# Mutations in an antibody Fv against a putative pterin-4-alpha-carbinolamine dehydratase

The target, a putative pterin-4-alpha-carbinolamine dehydratase: MIHKLTSEERSTQIGQLNGWQAARGRDAIQRQYQFADFNEAFGFMTRVAIKAQEMDHHPEWFNVYNKVEITLSTHEADGVTERDIKLARFIDEVAKSIQGA

The starting Fv, numbered sequentially along each chain: VH: DVQLQESGPSLVKPSQTLSLTCSVTGDSIKRGLWSWIRKFPGNRLEYMGFVFYQGQIFYNPSLKSRISITRDTSKNQYYLDLNSVTTEDTATYYCANIVYGYWGQGTLVTVSA VL: DIVLTQSPATLSVTPGNSVSLSCRASQSISNALHWYQQKSHESPRLLIKYASELISGIPSRFSGSGSGTDFTLSINSVETEDFGMYFCQQFFLLPWTFGGGTKLEIK

Folding the sequences together gives this model.
């Protein structure tokens, strides 16, 4: 059974994630990424989508050119769960491998 | 079990449009990443393009002016159109979802006069 | 485009022996690499995802290693059903590309 994080648990997990923040007005976490160009941004989205399909857990996201905004929440729990945190950590690893390499 | 099946002509004349259909059963194409890949004589594979779950489309730049990928989610099908074909487009064409490793059987399309 | 160079082009082996197949990328691709097997008259079969993650249902004699530019597919104690073509594929940056393949054949 997937359990929604308490407000304290969510705040702790957000504090451990570099750059993620609570979404305004929702039990969700958000982060924006900016890449050098569209190819990098779309390659990033593609790698995230492959992982998301494997987890059967998909982000809400928005892309304009080199910018990607990602929102994570677990619909069936009506809030943030450990699955959102796991995917957030993976997303950060993908972004680092593109931007920090 | 997810299954992908290519259908379309096996012979196309130069300058015409190659049109193929991928029929998907066992999963919905509304989500995921659904691709067209071709294998030339001599075992060279080329990733042609894909449609992504929010409707985003990628085309390999080598084909950009000639390729179109579309989908019909109500039929759970996606399509390849390759315009202005030449004999160099002779290949086995696959539809695929590479995340799960699902590939269709492949269909050989020969382009000749 | 990222070029994947597979070597050797052909690898002859006696069943029961072990082999390693190489895939080298023209730039770092992190672990964004898949390995496929394709036997005659069959569709490609995904063996390894993310360079090292064995796909469910693939025999444990297959394994993958490497990160960055140098990747290896290993087959311990090759069986007769393993002969065929092996391809690597990168999904780090578009366009996604395949290696030229290694043919594994009976010695």
């Amino acid at each position: 059974m997937i359990h929604k994080l308490t407000s304290e648990e969510r705040s702790t997990q957000i504090g451990q994630l570099n750059g993620w923040q609570a979404a305004r007005g929702r039990d969700a976490i958000q982060r924006q990424y900016q890449f050098a160009d569209f190819n990098e941004a779309f390659g990033f989205m593609t790698r995230v989508a492959i992982k998301a399909q494997e987890m059967d857990h998909h982000p809400e996201w928005f892309n304009v050119y080199n910018k990607v905004e990602i929102t994570l929440s677990t619909h069936e729990a009506d809030g943030v769960t450990e699955r959102d945190i796991k995917l957030a950590r993976f997303i950060d690893e993908v972004a680092k491998s593109i931007q920090g390499a | 079990d997810v299954q992908l099946q290519e259908s379309g002509p096996s012979l196309v004349k130069p300058s015409q449009t190659l049109s193929l259909t991928c029929s998907v059963t066992g999963d919905s194409i509304k989500r995921g990443l659904w691709s067209w890949i071709r294998k030339f004589p001599g075992n060279r594979l080329e990733y042609m393009g894909f449609v992504f779950y929010q409707g985003q489309i990628f085309y390999n730049p080598s084909l950009k002016s000639r390729i179109s990928i579309t989908r019909d989610t109500s039929k759970n099908q996606y399509y390849l159109d390759l315009n202005s074909v030449t004999t160099e487009d002779t290949a086995t064409y696959y539809c695929a979802n590479i995340v799960y490793g699902y590939w269709g059987q492949g269909t050989l399309v020969t382009v000749s006069a | 485009d990222i070029v994947l160079t597979q070597s050797p082009a052909t690898l002859s082996v006696t069943p029961g022996n072990s082999v390693s197949l190489s895939c080298r990328a023209s730039q770092s691709i992190s672990n964004a690499l898949h390995w496929y097997q394709q036997k005659s008259h069959e569709s490609p079969r995904l063996l390894i995802k993310y360079a090292s993650e064995l796909i469910s249902g693939i025999p444990s004699r297959f394994s993958g290693s490497g990160s960055g530019t140098d990747f290896t597919l290993s087959i311990n104690s090759v069986e007769t059903e393993d002969f065929g073509m092996y391809f690597c594929q990168q999904f780090f940056l578009l366009p996604w590309t395949f290696g030229g393949g290694t043919k594994l054949e009976i010695k």

Every structure and outcome here is a computational prediction, untested by experiment.

## Arginine in place of light Phe92

Light Phe92, in CDR-L3, rested against target Arg47 and Ile98. Modelled with the target, the arginine variant seemed a far weaker binder than its parent, the starting Fv. No reliable pose emerged, though a positive charge beside Arg47 could plausibly have been repelled. The mutation was dropped.

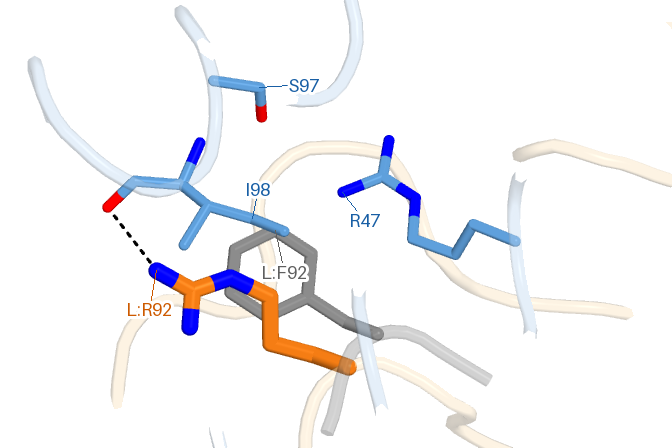
Arginine (orange) in place of light Phe92 (gray), with target Arg47, Ser97 and Ile98 (blue). In every panel, a dashed line is a polar contact in that particular model; the text follows the consensus of the predictions, so the two can differ.

## Methionine in place of heavy Gly32

Heavy Gly32, in CDR-H1, only grazed target Gln53. Methionine here left the predicted interaction about the same. It brushed target Ala49, Gln53 and His58, apparently too lightly to matter, and the parent stayed.

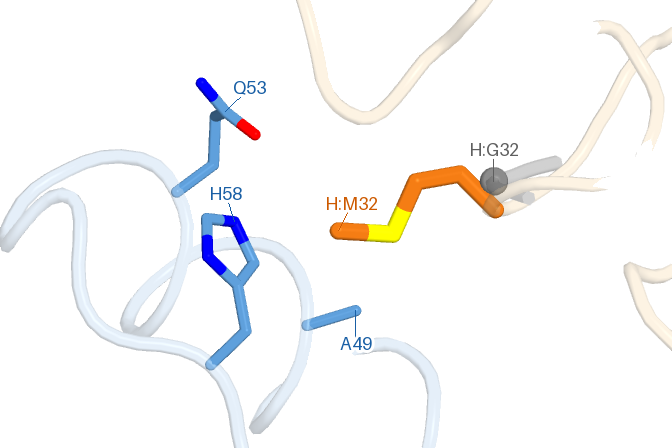
Methionine in place of heavy Gly32, with the parent overlaid on the new pose, beside target Ala49, Gln53 and His58.

## Isoleucine in place of heavy Val99

Heavy Val99, in CDR-H3, lay against target Ile50. Introducing isoleucine greatly improved the predicted affinity, and this candidate became the parent.

Ile99 reached target Ala49 as well as Ile50, so its extra carbon probably filled space against this nonpolar stretch of helix. Elsewhere, heavy Phe50 gained contact with target Phe38 and light Leu94 with target Asn39, while heavy Tyr53 lost its hydrogen bond to target Trp61.

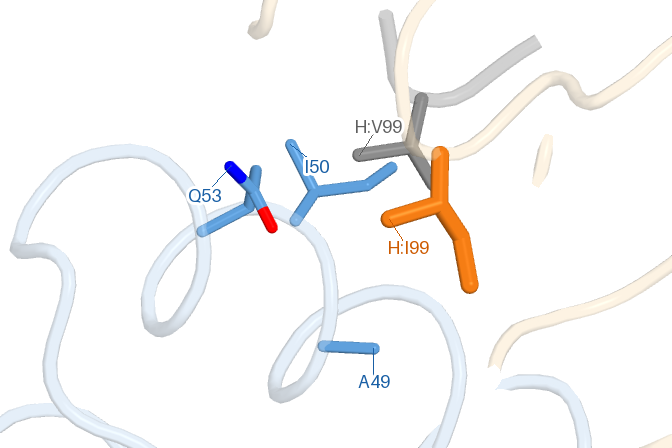
Isoleucine in place of heavy Val99, with the parent overlaid on the new pose, beside target Ala49, Ile50 and Gln53.

## Leucine in place of light Phe92

In the Ile99 parent, light Phe92 still touched target Arg47 and Ile98. Computationally, the leucine candidate bound less favorably and was set aside.

Leucine kept Arg47 but missed Ile98, suggesting that it was too small to span both. Heavy Tyr53 regained its bond to target Trp61, but heavy Phe50 and Phe52 lost contact with target Phe38 and Met45, respectively.

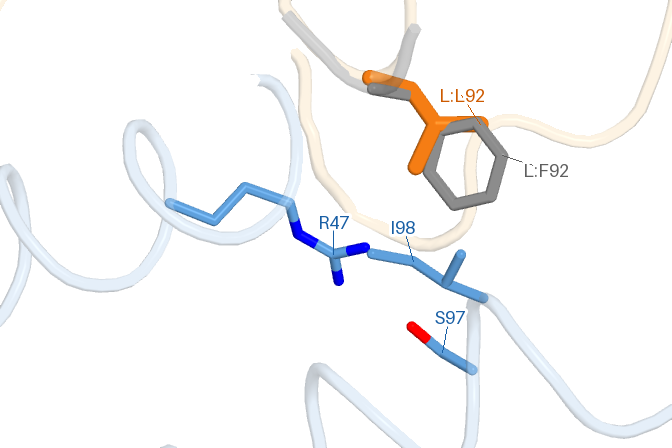
Leucine in place of light Phe92, with target Arg47, Ser97 and Ile98.

## Tyrosine in place of light Phe91

Light Phe91, in CDR-L3, sat against target Thr46, Arg47 and Ile50. Predicted binding with tyrosine was stronger, and the mutation joined Ile99 in the parent.

The ring kept the same partners, while light Tyr50 gained a hydrogen bond to the backbone of target Lys51. The added hydroxyl showed no bond of its own to the target, so its benefit may have been indirect.

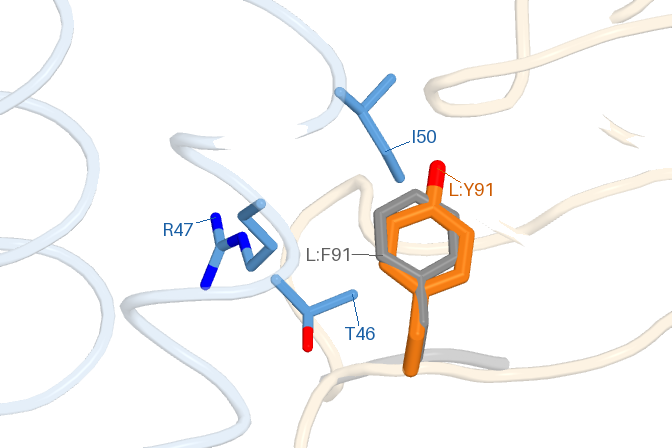
Tyrosine in place of light Phe91, with target Thr46, Arg47 and Ile50.

## Leucine in place of light Phe92, alongside Tyr91

With tyrosine now next door, light Phe92 continued to bridge target Arg47 and Ile98. In the modelled complex, the leucine variant appeared a much weaker binder and was discarded.

Again only the Arg47 contact survived. Heavy Phe58 and light Leu94 also came away from target Phe38, and heavy Ile99 from target Thr46. These wider losses may account for the steeper drop in this parent.

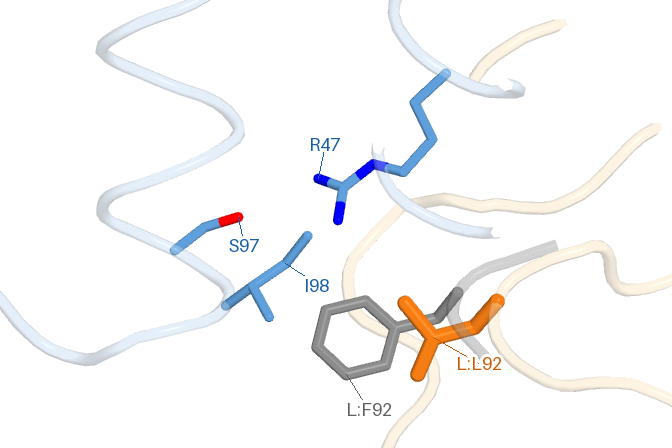
Leucine in place of light Phe92 in the Tyr91 parent, with target Arg47, Ser97 and Ile98.

## Lysine in place of light Ser30

Light Ser30, in CDR-L1, was hydrogen-bonded to target Arg47. Lysine weakened the predicted interaction and was not retained.

It lay against target Ser97 instead. A serine hydroxyl can accept a hydrogen bond from arginine and a charged lysine cannot, so the mutation likely traded a matched polar partner for a like charge.

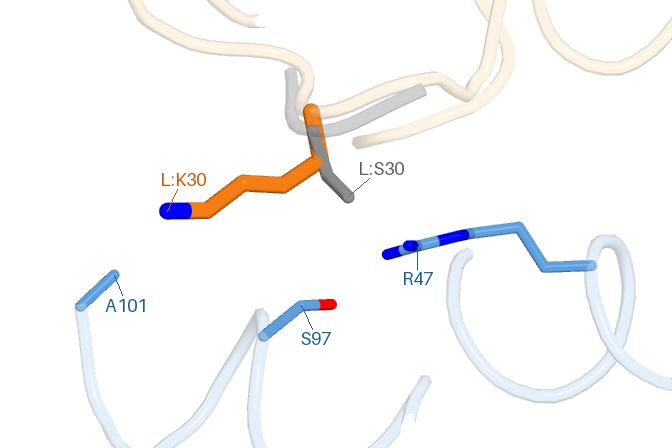
Lysine in place of light Ser30, with target Arg47, Ser97 and Ala101.

## Serine in place of heavy Tyr53

Heavy Tyr53, in CDR-H2, formed a hydrogen bond in this parent with Trp61, on a target strand. Serine compromised the predicted affinity, so tyrosine stayed.

Ser53 made no lasting contact with the target. Both side chains carry a hydroxyl, but serine presumably held it too close to the backbone to reach.

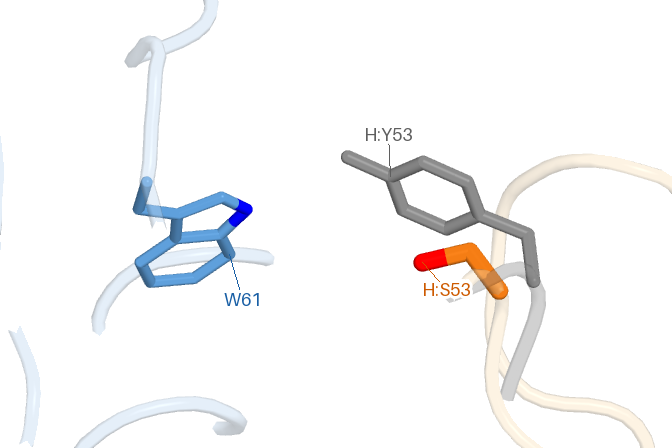
Serine in place of heavy Tyr53, with target Trp61.

## Leucine in place of heavy Phe52

Heavy Phe52, in CDR-H2, nestled against target Phe42, Met45 and Trp61. The leucine candidate was computed to bind far less favorably than the parent and was dropped.

Leucine merely skimmed target Ala49, and the pose shifted. New contacts formed, including a hydrogen bond from light Tyr50 to target Glu54, but heavy Leu33, Gln54 and Gln56 lost their hold on target Phe42, Trp61 and Phe38, respectively. The broad ring probably anchored the heavy chain on this hydrophobic patch.

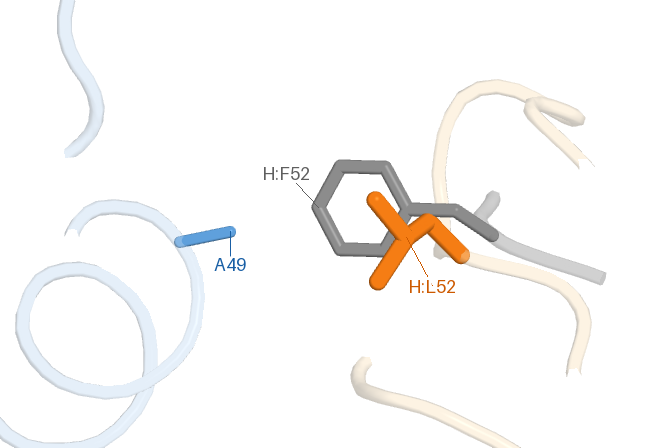
Leucine in place of heavy Phe52, with the parent overlaid on the new pose, beside target Ala49.

## Glutamate in place of heavy Gln54

Heavy Gln54, also in CDR-H2, was hydrogen-bonded to the backbone of target Trp61. Predicted binding with glutamate was much weaker, and the parent stood.

Glu54 found no stable partner on the target, and heavy Phe52 and Phe58 lost contact with target Trp61 and Phe38, respectively. Glutamine's amide can donate a hydrogen bond to a backbone carbonyl, whereas the similarly shaped carboxylate cannot, which may explain the loss.

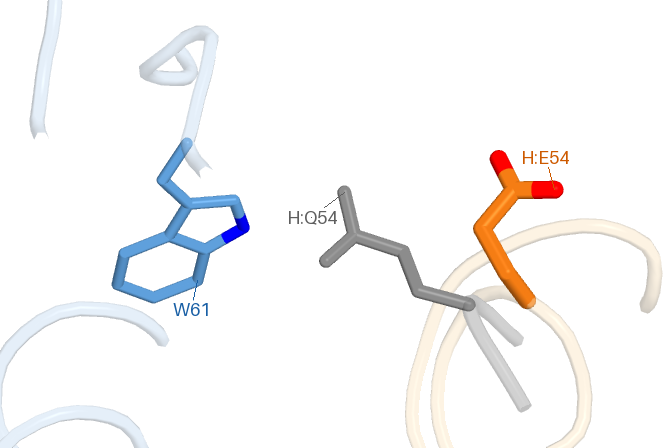
Glutamate in place of heavy Gln54, with target Trp61.

## Phenylalanine in place of light Trp96

Light Trp96, in CDR-L3, covered target Phe42, Gly43 and Thr46. Modelled in the complex, the phenylalanine variant seemed a stronger binder and became the parent, carrying Ile99 and Tyr91 with it.

The smaller ring gave up Phe42 but kept Gly43 and Thr46, and light Leu94 gained a backbone-to-backbone hydrogen bond with target Asn39. Less bulk may have let the loop settle closer to the helix.

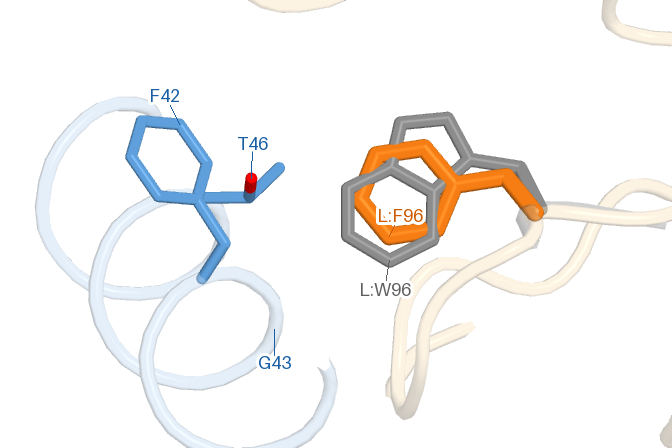
Phenylalanine in place of light Trp96, with target Phe42, Gly43 and Thr46.

## Tryptophan in place of light Phe92

Light Phe92 again lay between target Arg47 and Ile98. Tryptophan weakened the modelled interaction and was not carried forward.

It kept both partners and added target Ser97, so the contacts alone did not explain the result. Together with the arginine and leucine candidates, it suggested a site suited to phenylalanine's particular size and shape.

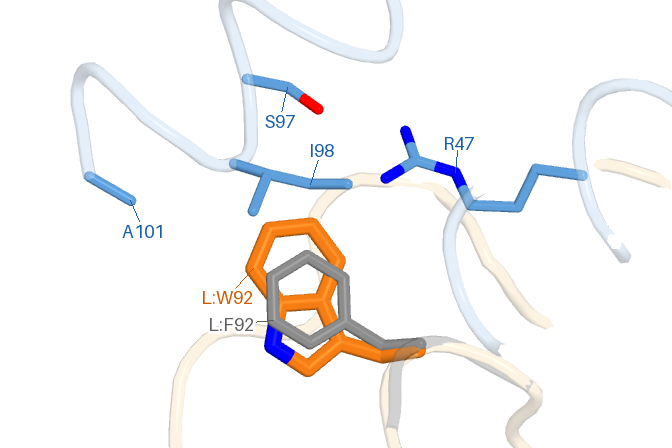
Tryptophan in place of light Phe92, with target Arg47, Ser97, Ile98 and Ala101.

## Tryptophan in place of light Tyr50

Light Tyr50, in CDR-L2, pressed against target Ile50 and Phe90 and was hydrogen-bonded to the backbone of target Arg47 and Lys51. Introducing tryptophan lowered the predicted affinity, and the parent was kept.

The indole touched all these residues but formed none of the hydrogen bonds, and heavy Phe50 lost contact with target Phe38. More ring surface apparently could not replace a well-placed hydroxyl.

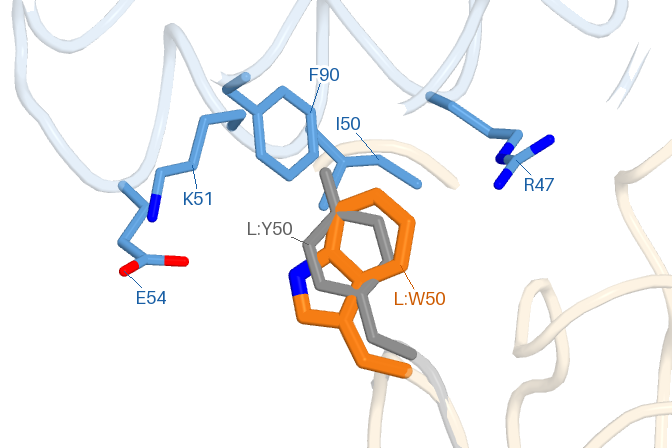
Tryptophan in place of light Tyr50, with target Arg47, Ile50, Lys51, Glu54 and Phe90.

## Lysine in place of heavy Leu33

Heavy Leu33, in CDR-H1, leaned on target Phe42. Computationally, the lysine candidate compared very unfavorably with the parent and was discarded.

It yielded no dependable pose, so its contacts could not be read. Burying a charge on this hydrophobic surface would probably have been costly.

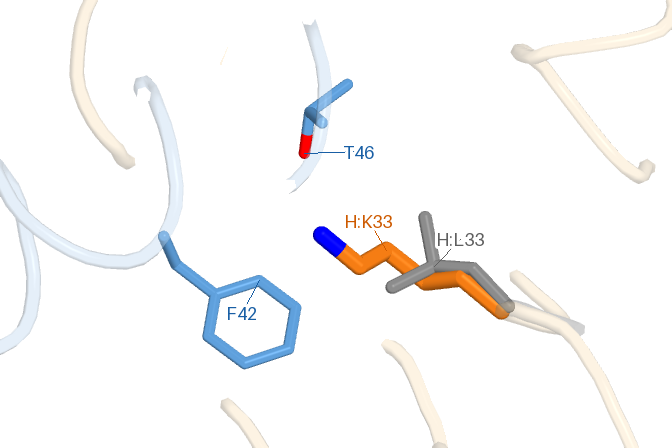
Lysine in place of heavy Leu33, overlaid on the parent's pose, with target Phe42 and Thr46.

## Tyrosine in place of light Leu94

Light Leu94, in CDR-L3, touched target Phe38, Asn39 and Phe42, and its backbone was hydrogen-bonded to Asn39. Predicted binding with tyrosine was far weaker, so leucine remained.

Tyrosine preserved those interactions, leaving the cause unclear, but its bulk may have displaced the heavy chain. Heavy Phe50 and Gln56 left target Phe38, and heavy Tyr53 exchanged its hydrogen bond with target Trp61 for simple contact. Light Phe96 gained contact with target Phe42.

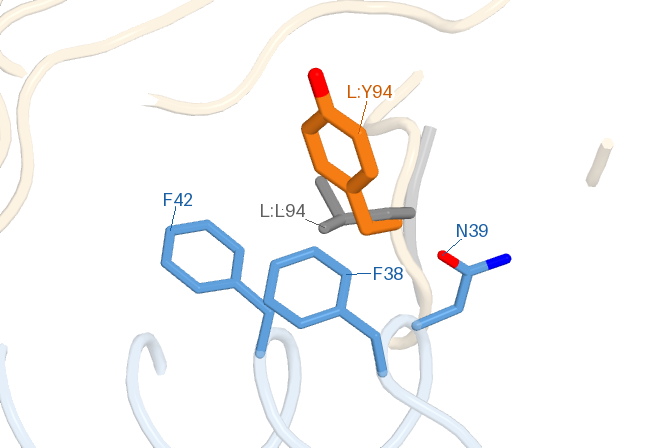
Tyrosine in place of light Leu94, with target Phe38, Asn39 and Phe42.

## The resulting Fv and the target's preferences

The best design carried isoleucine in place of heavy Val99, tyrosine in place of light Phe91 and phenylalanine in place of light Trp96. Its interface was confidently modelled, and it was predicted to bind far better than the starting Fv.

Its sequence: VH: DVQLQESGPSLVKPSQTLSLTCSVTGDSIKRGLWSWIRKFPGNRLEYMGFVFYQGQIFYNPSLKSRISITRDTSKNQYYLDLNSVTTEDTATYYCANIIYGYWGQGTLVTVSA VL: DIVLTQSPATLSVTPGNSVSLSCRASQSISNALHWYQQKSHESPRLLIKYASELISGIPSRFSGSGSGTDFTLSINSVETEDFGMYFCQQYFLLPFTFGGGTKLEIK

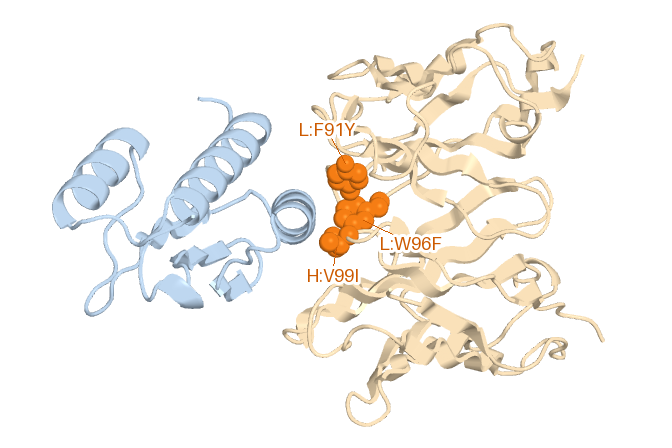
The final complex, with the target pale blue, the Fv pale orange and the mutated side chains as orange spheres.

The predictions favored hydrophobic cover over target Phe38, Phe42, Met45 and Trp61, with an aromatic ring at heavy 52 and leucines at heavy 33 and light 94. Along target Thr46 to Ile50, they favored fine adjustments of fit: a slightly larger aliphatic group at heavy 99, tyrosine at light 91 and a smaller ring at light 96. Between target Arg47 and Ile98, phenylalanine at light 92 beat every alternative tried.

The favored polar groups were uncharged and of suitable reach: heavy Tyr53 and Gln54 for target Trp61, light Ser30 for target Arg47, and light Tyr50 for the helix backbone. A salt bridge from light Lys49 to target Glu54 was present at both start and finish but was never probed.

The predictions argued against positive charge near target Arg47 or Phe42, a carboxylate by the backbone of target Trp61, smaller side chains at heavy 52, heavy 53 or light 92, and extra bulk at light 50, 92 or 94.